Researcher: The target is a HEAT repeat protein from Streptomyces, possibly just one domain of it. Its sequence is MPHDPSKTWLDALALLERDEAHLRLGAIAVMKRLTADNKDLVAPSAEVLQRALHQWEKDEPDLHQDVQTAAKELVATLTGQDPQQPGGPGRSS

The starting nanobody, numbered sequentially along its chain, is QVQLVESGGGLVQAGGSLRLSCAASGSTFANRPVGWYRQAPGKERELVAAILNGFAFLYYADSVKGRFTISRDNAKNTVYLQMNSLKPEDTAVYYCAAVDTGEIGDYWGQGTQVTVSS

This is the structural model for those sequences.
């Protein structure tokens, strides 16, 4: 099959739903790479990560702090608090 | 093993509607992301819609937003794709795929043909 970043993205979403911290961290790492190269995935990735953080902070407030930190950092990048580039592409408005 | 069967395809005039179904047997959809893909002749397969049970999250490709709706009925172990305002460029074989959590291998159906006449 040709390379399809949306398939890889769907696979990462499946891992984000898992309970295991290392799988969630892997999913976040994949999403970071995909959103750097695929701008159409920026908005949906920010949305699903924000939804995940809300659920985790409610249901697992003391668990997997490394996962929550990684997710918050990626959301900040996707929504325009971007240390990688001036003016962050997701926050120009 | 999970088996996926797509149905509901057919021939329809532009502007018409179709509802595709993806039924699973052998295991449940309930905790798996499910995507609808399509492949037109001579083109690469593309993801058009996806549904996550967790986080209440839905995805649509820009080309189908506002026209297609994905939904899930866990009691029937079935995922649907409602396709409205169909265009000739929607002509393709439509496949459903379910991602197996914790495993790389995906489950795919055989596909159902959708043909939209001008």
């Amino acid at each position: 099959m040709p390379h399809d970043p949306s398939k890889t993205w769907l696979d990462a979403l499946a891992l984000l739903e898992r309970d295991e911290a290392h799988l969630r961290l892997g999913a976040i790492a994949v999403m970071k790479r995909l959103t750097a190269d695929n701008k159409d995935l920026v908005a949906p990735s920010a949305e699903v990560l924000q939804r995940a953080l809300h659920q985790w902070e409610k249901d697992e407030p003391d668990l997997h702090q490394d996962v929550q930190t990684a997710a918050k950092e990626l959301v900040a990048t996707l929504t325009g608090q971007d240390p990688q580039q001036p003016g962050g592409p997701g926050r120009s408005s | 093993q999970v088996q996926l069967v797509e149905s509901g395809g057919g021939l329809v005039q532009a502007g018409g509607s179709l509802r595709l179904s993806c039924a699973a047997s052998g295991s449940t959809f309930a905790n798996r992301p499910v995507g609808w893909y399509r492949q037109a002749p001579g083109k690469e397969r593309e993801l058009v819609a996806a549904i996550l049970n967790g986080f209440a999250f839905l995805y649509y490709a820009d080309s189908v937003k506002g026209r297609f709706t994905i939904s899930r009925d866990n009691a029937k172990n079935t995922v649907y794709l409602q396709m409205n305002s169909l265009k000739p460029e929607d002509t393709a074989v439509y496949y459903c795929a379910a991602v197996d959590t914790g495993e790389i291998g995906d489950y795919w159906g055989q596909g159902t043909q959708v043909t939209v006449s001008s």

Where is the site?

Modeller: On a mostly helical face, where the target's W9, L10, L13, A14 and V48 offer nonpolar surface, bordered by its charged K7, D11, E17 and R51. Structures and outcomes here all come from prediction, with nothing measured in a lab. Each variant is compared with the incumbent, the best design so far.

Researcher: What do Y59S and D106H do? In CDR2, Y59 rests on the target's W9 and P44. In CDR3, D106 forms a salt bridge with target K7 but sits near the like-charged D11.

Modeller: Computed binding goes down sharply, and no reliable pose emerges. Removing both an aromatic contact and a charge pair probably costs too much, though their shares can't be separated.

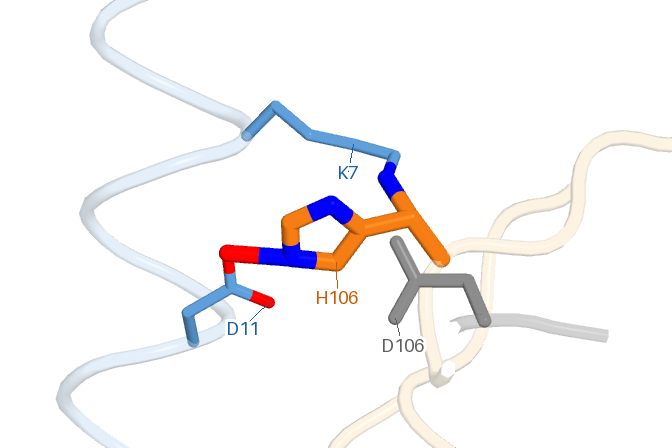
D106H beside target K7 and D11, with the old side chain gray, the new one orange and target residues blue. Each close-up shows one of several predicted models, with close polar atoms joined by dashes; the text counts only contacts that most of the models share.

Researcher: How about N31Q with F55H? N31 in CDR1 grazes target E17. F55 in CDR2 lies against the target's L16, E17, R51, A52, Q55 and W56, with a backbone hydrogen bond to R51.

Modeller: This is expected to be a much weaker binder, with no dependable placement. Histidine may be too polar for that partly greasy patch, but N31Q could contribute.

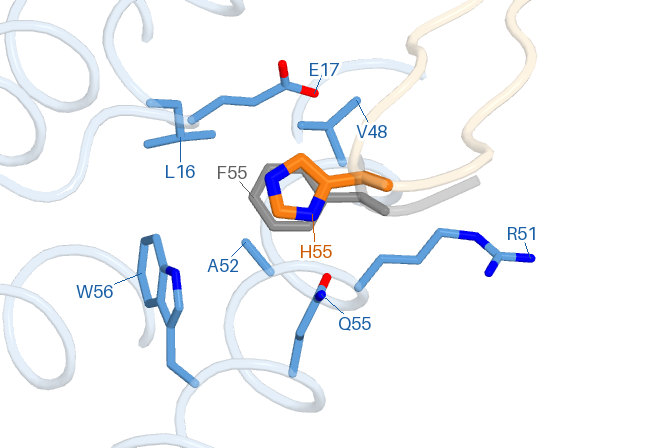
F55H among target L16, E17, V48, R51, A52, Q55 and W56.

Researcher: And F55V at that same patch, with G102N in CDR3, where glycine just brushes target R18?

Modeller: The pair is predicted to weaken binding. V55 touches target A52 and makes a backbone hydrogen bond to E17, while N102 finds no lasting partner. Binder N53 gains a backbone bond to target E17, and binder T101 meets target A14 and L15. Valine may be too short for these gains to compensate.

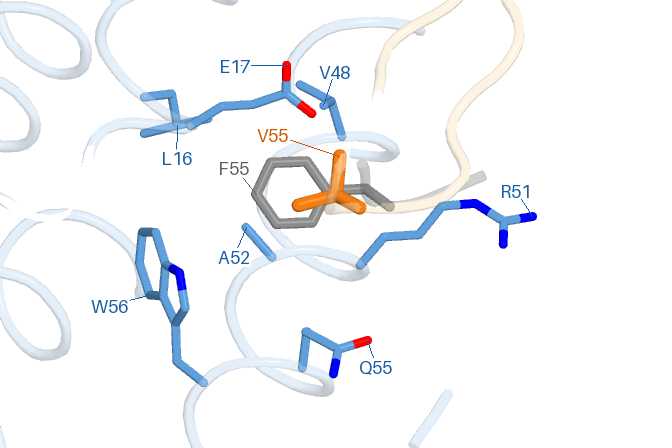
F55V with target L16, E17, V48, R51, A52, Q55 and W56.

Researcher: F57 in CDR2 nestles among the target's W9, P44, E47, V48 and R51. What if F57R comes with Y59D, next to target W9 and P44?

Modeller: Computed binding falls steeply, and the complex has no trustworthy pose. Two charges replace two rings on largely nonpolar surface, where shedding their water is probably costly.

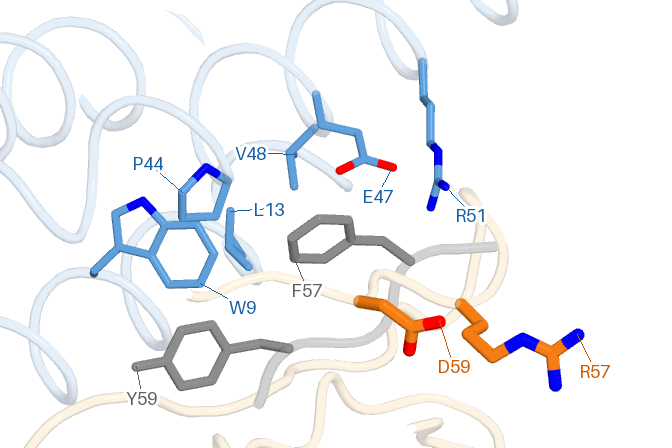
F57R and Y59D near target W9, L13, P44, E47, V48 and R51.

Researcher: L52, also in CDR2, touches target L13 and E17. What about L52W, with Y59T replacing the ring on target W9 and P44?

Modeller: That variant is expected to be a far weaker binder, and its placement is uncertain. Tryptophan may crowd the helix, threonine may leave a gap, or both.

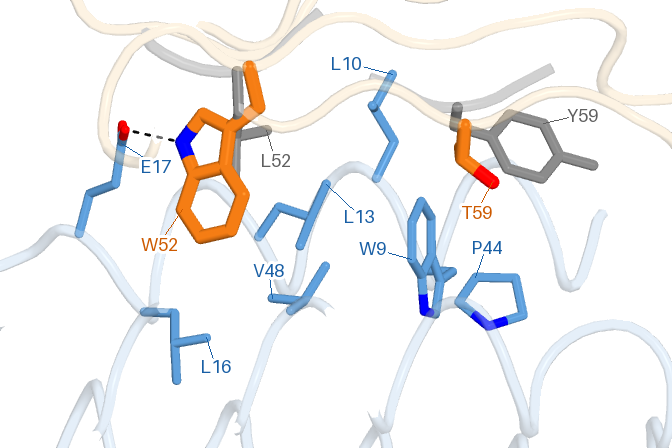
L52W and Y59T near target W9, L10, L13, L16, E17, P44 and V48.

Researcher: Suppose L52G removes that side chain, together with V99I in CDR3, where valine meets target L10, D11 and A14.

Modeller: They are predicted to weaken binding greatly, leaving no convincing pose. Glycine gives up the cover over target L13 and may loosen the loop. This pairing says little about isoleucine itself.

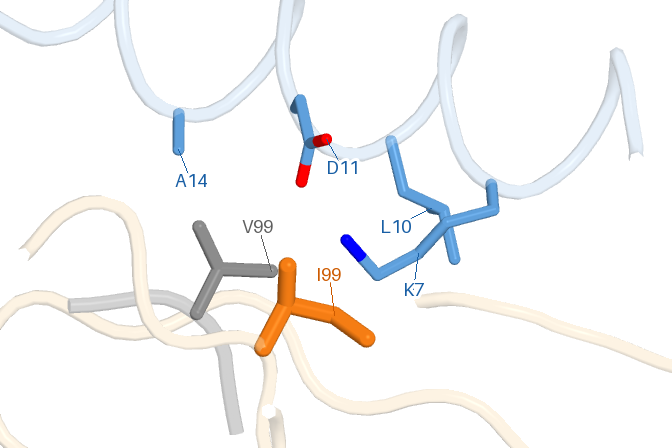
V99I beside target K7, L10, D11 and A14.

Researcher: What does G35N do alone? That CDR1 glycine only skims target L10.

Modeller: Computed binding drops a long way, with no reliable pose. I infer that there is little room here, especially for a polar amide facing a leucine.

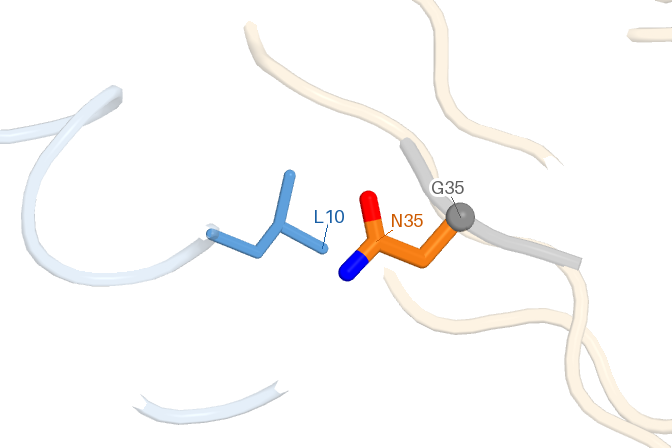
G35N near target L10, with the variant laid onto the earlier design's pose.

Researcher: And G54K? This CDR2 glycine makes a backbone hydrogen bond to target E17.

Modeller: It is predicted to strengthen binding, so this variant becomes the incumbent. K54 keeps that bond, lies along target E17, hydrogen-bonds to its backbone and forms a salt bridge with target D19. A long, positive side chain appears to suit this acidic edge. Binder N53 also gains a backbone bond to target E17 and binder T101 reaches target A14, while F55 stops leaning on target R51.

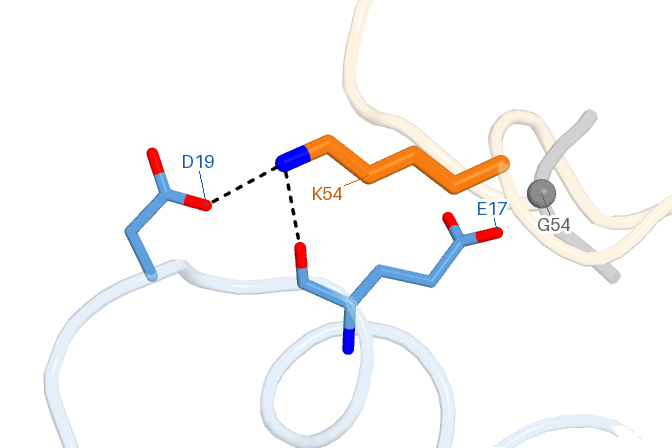
G54K with target E17 and D19.

Researcher: With K54 in place, how do G35V, beside target L10, and Y59Q, over target W9 and P44, fare?

Modeller: The result is expected to be a much weaker binder. V35 touches target L10, Q59 keeps only target P44, and the binder's framework L47 moves from target S6 to L10. Losing the ring against W9 is a plausible cause, as is crowding at binder position 35.

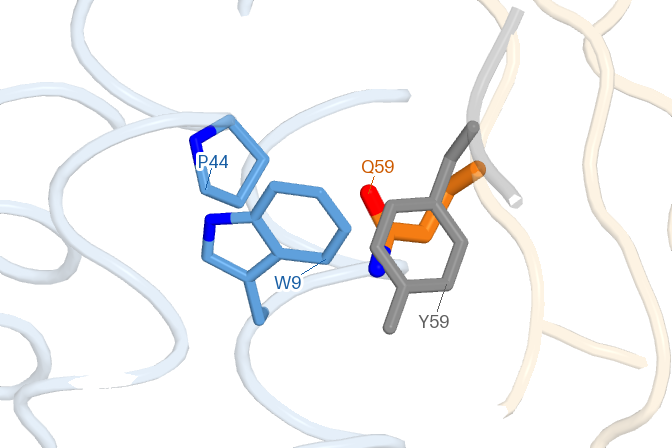
Y59Q beside target W9 and P44.

Researcher: What about F55N with Y59G? F55 now touches the target's L16, E17, A52, Q55 and W56, and Y59 still covers its W9 and P44.

Modeller: Computed binding goes down heavily, and the pose shifts. N55 touches target Q55 and bonds to E17 through the backbone, while G59 hardly reaches the target. Binder F57 leaves target W9, and K54 loses its bond to target E17's backbone. Binder Y37 gains a hydrogen bond to target S6, but binder E46 approaches the like-charged target D40. Without both rings, CDR2 seems to lose its seating.

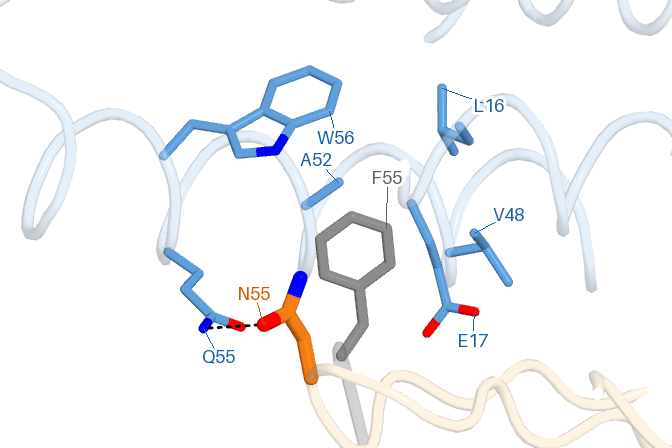
F55N among target L16, E17, V48, A52, Q55 and W56.

Researcher: Take F55W at that patch, plus K54N, replacing the lysine that engages target E17 and D19.

Modeller: Together they are predicted to weaken binding. W55 spreads further, adding target V48 and R51, but N54 loses the D19 salt bridge and a hydrogen bond to E17. Binder D106 also lies less closely against target K7. The broader ring apparently can't make up for those losses, and may not help at all.

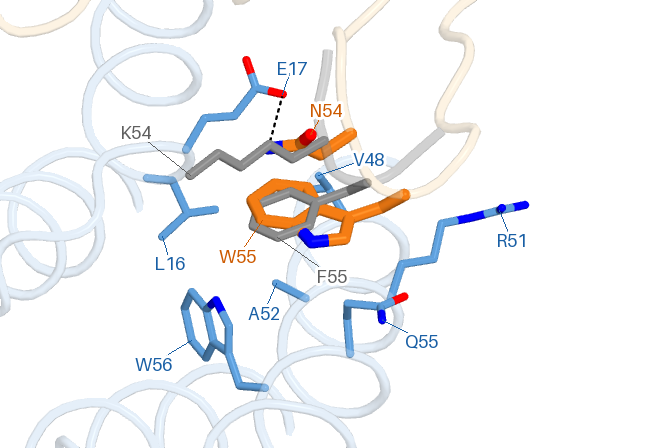
F55W and K54N with target L16, E17, V48, R51, A52, Q55 and W56.

Researcher: How about F57L and L58Y? F57 spans the target's W9, P44, E47, V48 and R51, while its CDR2 neighbour L58 has no consistent contact.

Modeller: Computed binding declines sharply, with no credible pose. Leucine is still hydrophobic, so the size and flat shape of phenylalanine may matter, although L58Y could also disturb the loop.

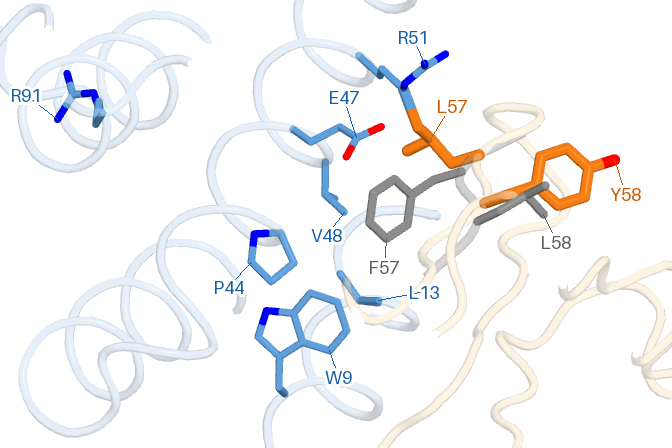
F57L and L58Y with target W9, L13, P44, E47, V48, R51 and R91.

Researcher: P33 in CDR1 sits on target L10 and A14, and I104 in CDR3 has no regular partner. What do P33I and I104L do?

Modeller: This variant is expected to be a stronger binder and takes over as incumbent. I33 contacts target L13, A14 and E17, L104 touches target D11, and binder L47 adds target L10. Some contacts lapse: binder L52 with target E17, F57 with target W9, and V99 with target A14. Isoleucine may cover the helix's nonpolar face better, but neither replacement is isolated.

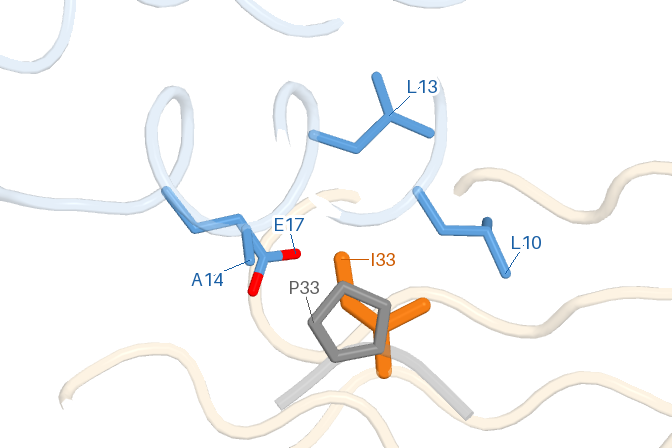
P33I beside target L10, L13, A14 and E17.

Researcher: From there, what about F57S and D106P? F57 now touches target P44, E47, V48 and R51, and D106 still pairs with target K7.

Modeller: They are predicted to weaken binding severely. S57 makes only glancing contact, and P106 touches target K7 without a salt bridge. Binder L52 picks up target V48, which probably can't offset a missing ring and charge pair.

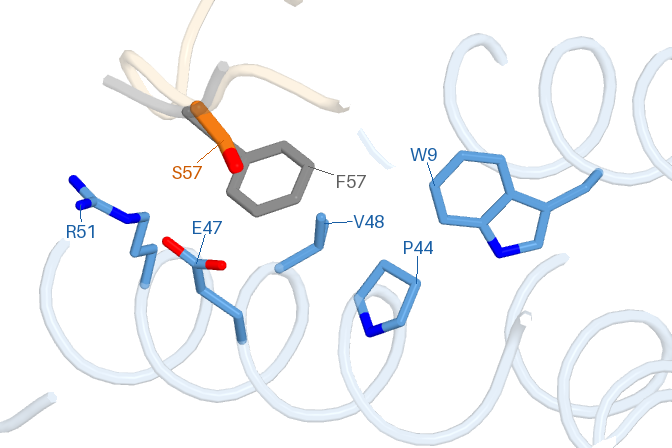
F57S near target W9, P44, E47, V48 and R51.

Researcher: And F55L with V99I? F55 still contacts the target's L16, E17, A52, Q55 and W56, and V99 its L10 and D11.

Modeller: Computed binding goes up, making this the incumbent. L55 touches target E17 and A52, with a backbone hydrogen bond to E17, and I99 lies against target K7 and L10. Binder L52 regains target E17, and F57 regains target W9. Leucine touches less than phenylalanine did, so the gain may come from neighbours settling better, or from I99. Since V99I also accompanied L52G, that earlier loss probably owes more to the glycine.

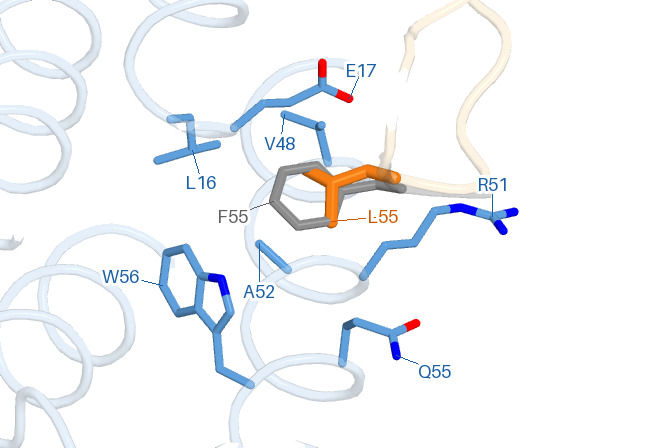
F55L among target L16, E17, V48, R51, A52, Q55 and W56.

Researcher: Neither G102 nor E103 in CDR3 holds a contact in this incumbent. What happens with G102Y and E103S?

Modeller: Computed binding is essentially unchanged, so the incumbent stays. Y102 makes a backbone hydrogen bond to target R18, and S103 remains free. Binder R45 gains a salt bridge with target D4, L104 meets target L15, and D106 no longer sits close to target D11. These contacts don't explain the lack of gain.

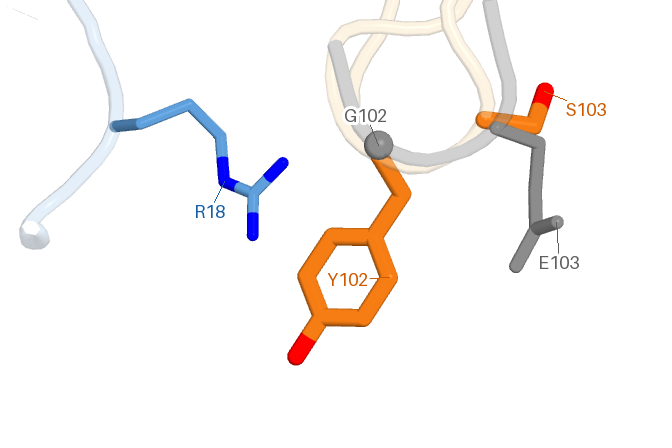
G102Y and E103S near target R18.

Researcher: What about I99Y, where isoleucine rests against target K7 and L10?

Modeller: It is expected to be a far weaker binder. Y99 keeps only target L10. Binder Y37 loses a hydrogen bond to target S6, A56 loses its backbone bond to target R51, and F57 leaves target W9. Such scattered losses suggest that the bulky ring pushes the interface out of register.

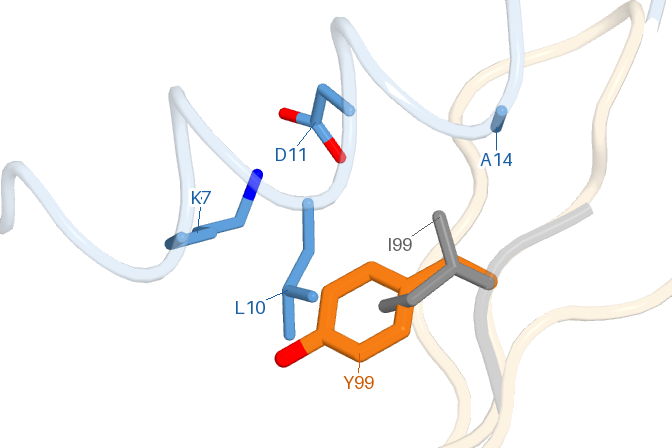
I99Y with target K7, L10, D11 and A14.

Researcher: Which design comes out best overall?

Modeller: The one carrying P33I, G54K, F55L, V99I and I104L. It has a confidently modelled interface and is predicted to bind far more strongly than the start. Its sequence is QVQLVESGGGLVQAGGSLRLSCAASGSTFANRIVGWYRQAPGKERELVAAILNKLAFLYYADSVKGRFTISRDNAKNTVYLQMNSLKPEDTAVYYCAAIDTGELGDYWGQGTQVTVSS

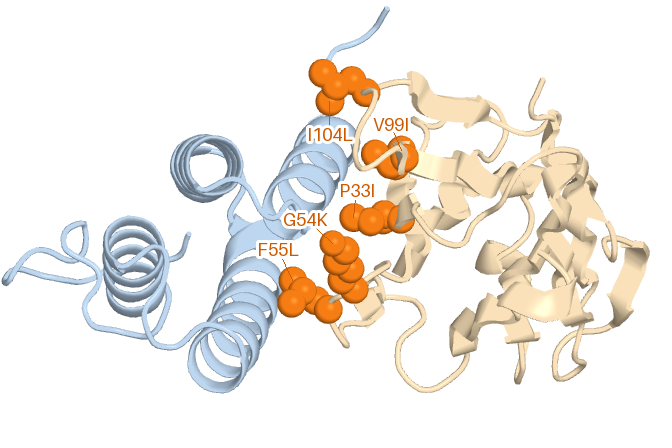
The whole final complex, with the target pale blue, the binder pale orange and side chains that differ from the start as orange spheres.

Researcher: So what does this target want from a binder?

Modeller: The predictions favor aromatic rings at binder positions 57 and 59, over the target's W9, P44 and V48. Every variant replacing either loses much computed binding, though each also carries another replacement. They favor medium aliphatic side chains, I33, L52, L55 and I99, against the target's L10, L13, A14 and A52, with support from the framework's Y37, L47 and W108.

At the edges they favor complementary charges: binder K54 for target D19, the one gain traced to a single replacement, and probably binder D106 for target K7. CDR2's backbone hydrogen bonds to target E17 and R51 complete the modelled interface.

The clearest things to avoid are asparagine at binder position 35, where glycine seems safest, and tyrosine at 99. On paired evidence, the predictions also disfavor small or charged residues at 57 and 59, polar ones at 55, and either extreme of size at 52.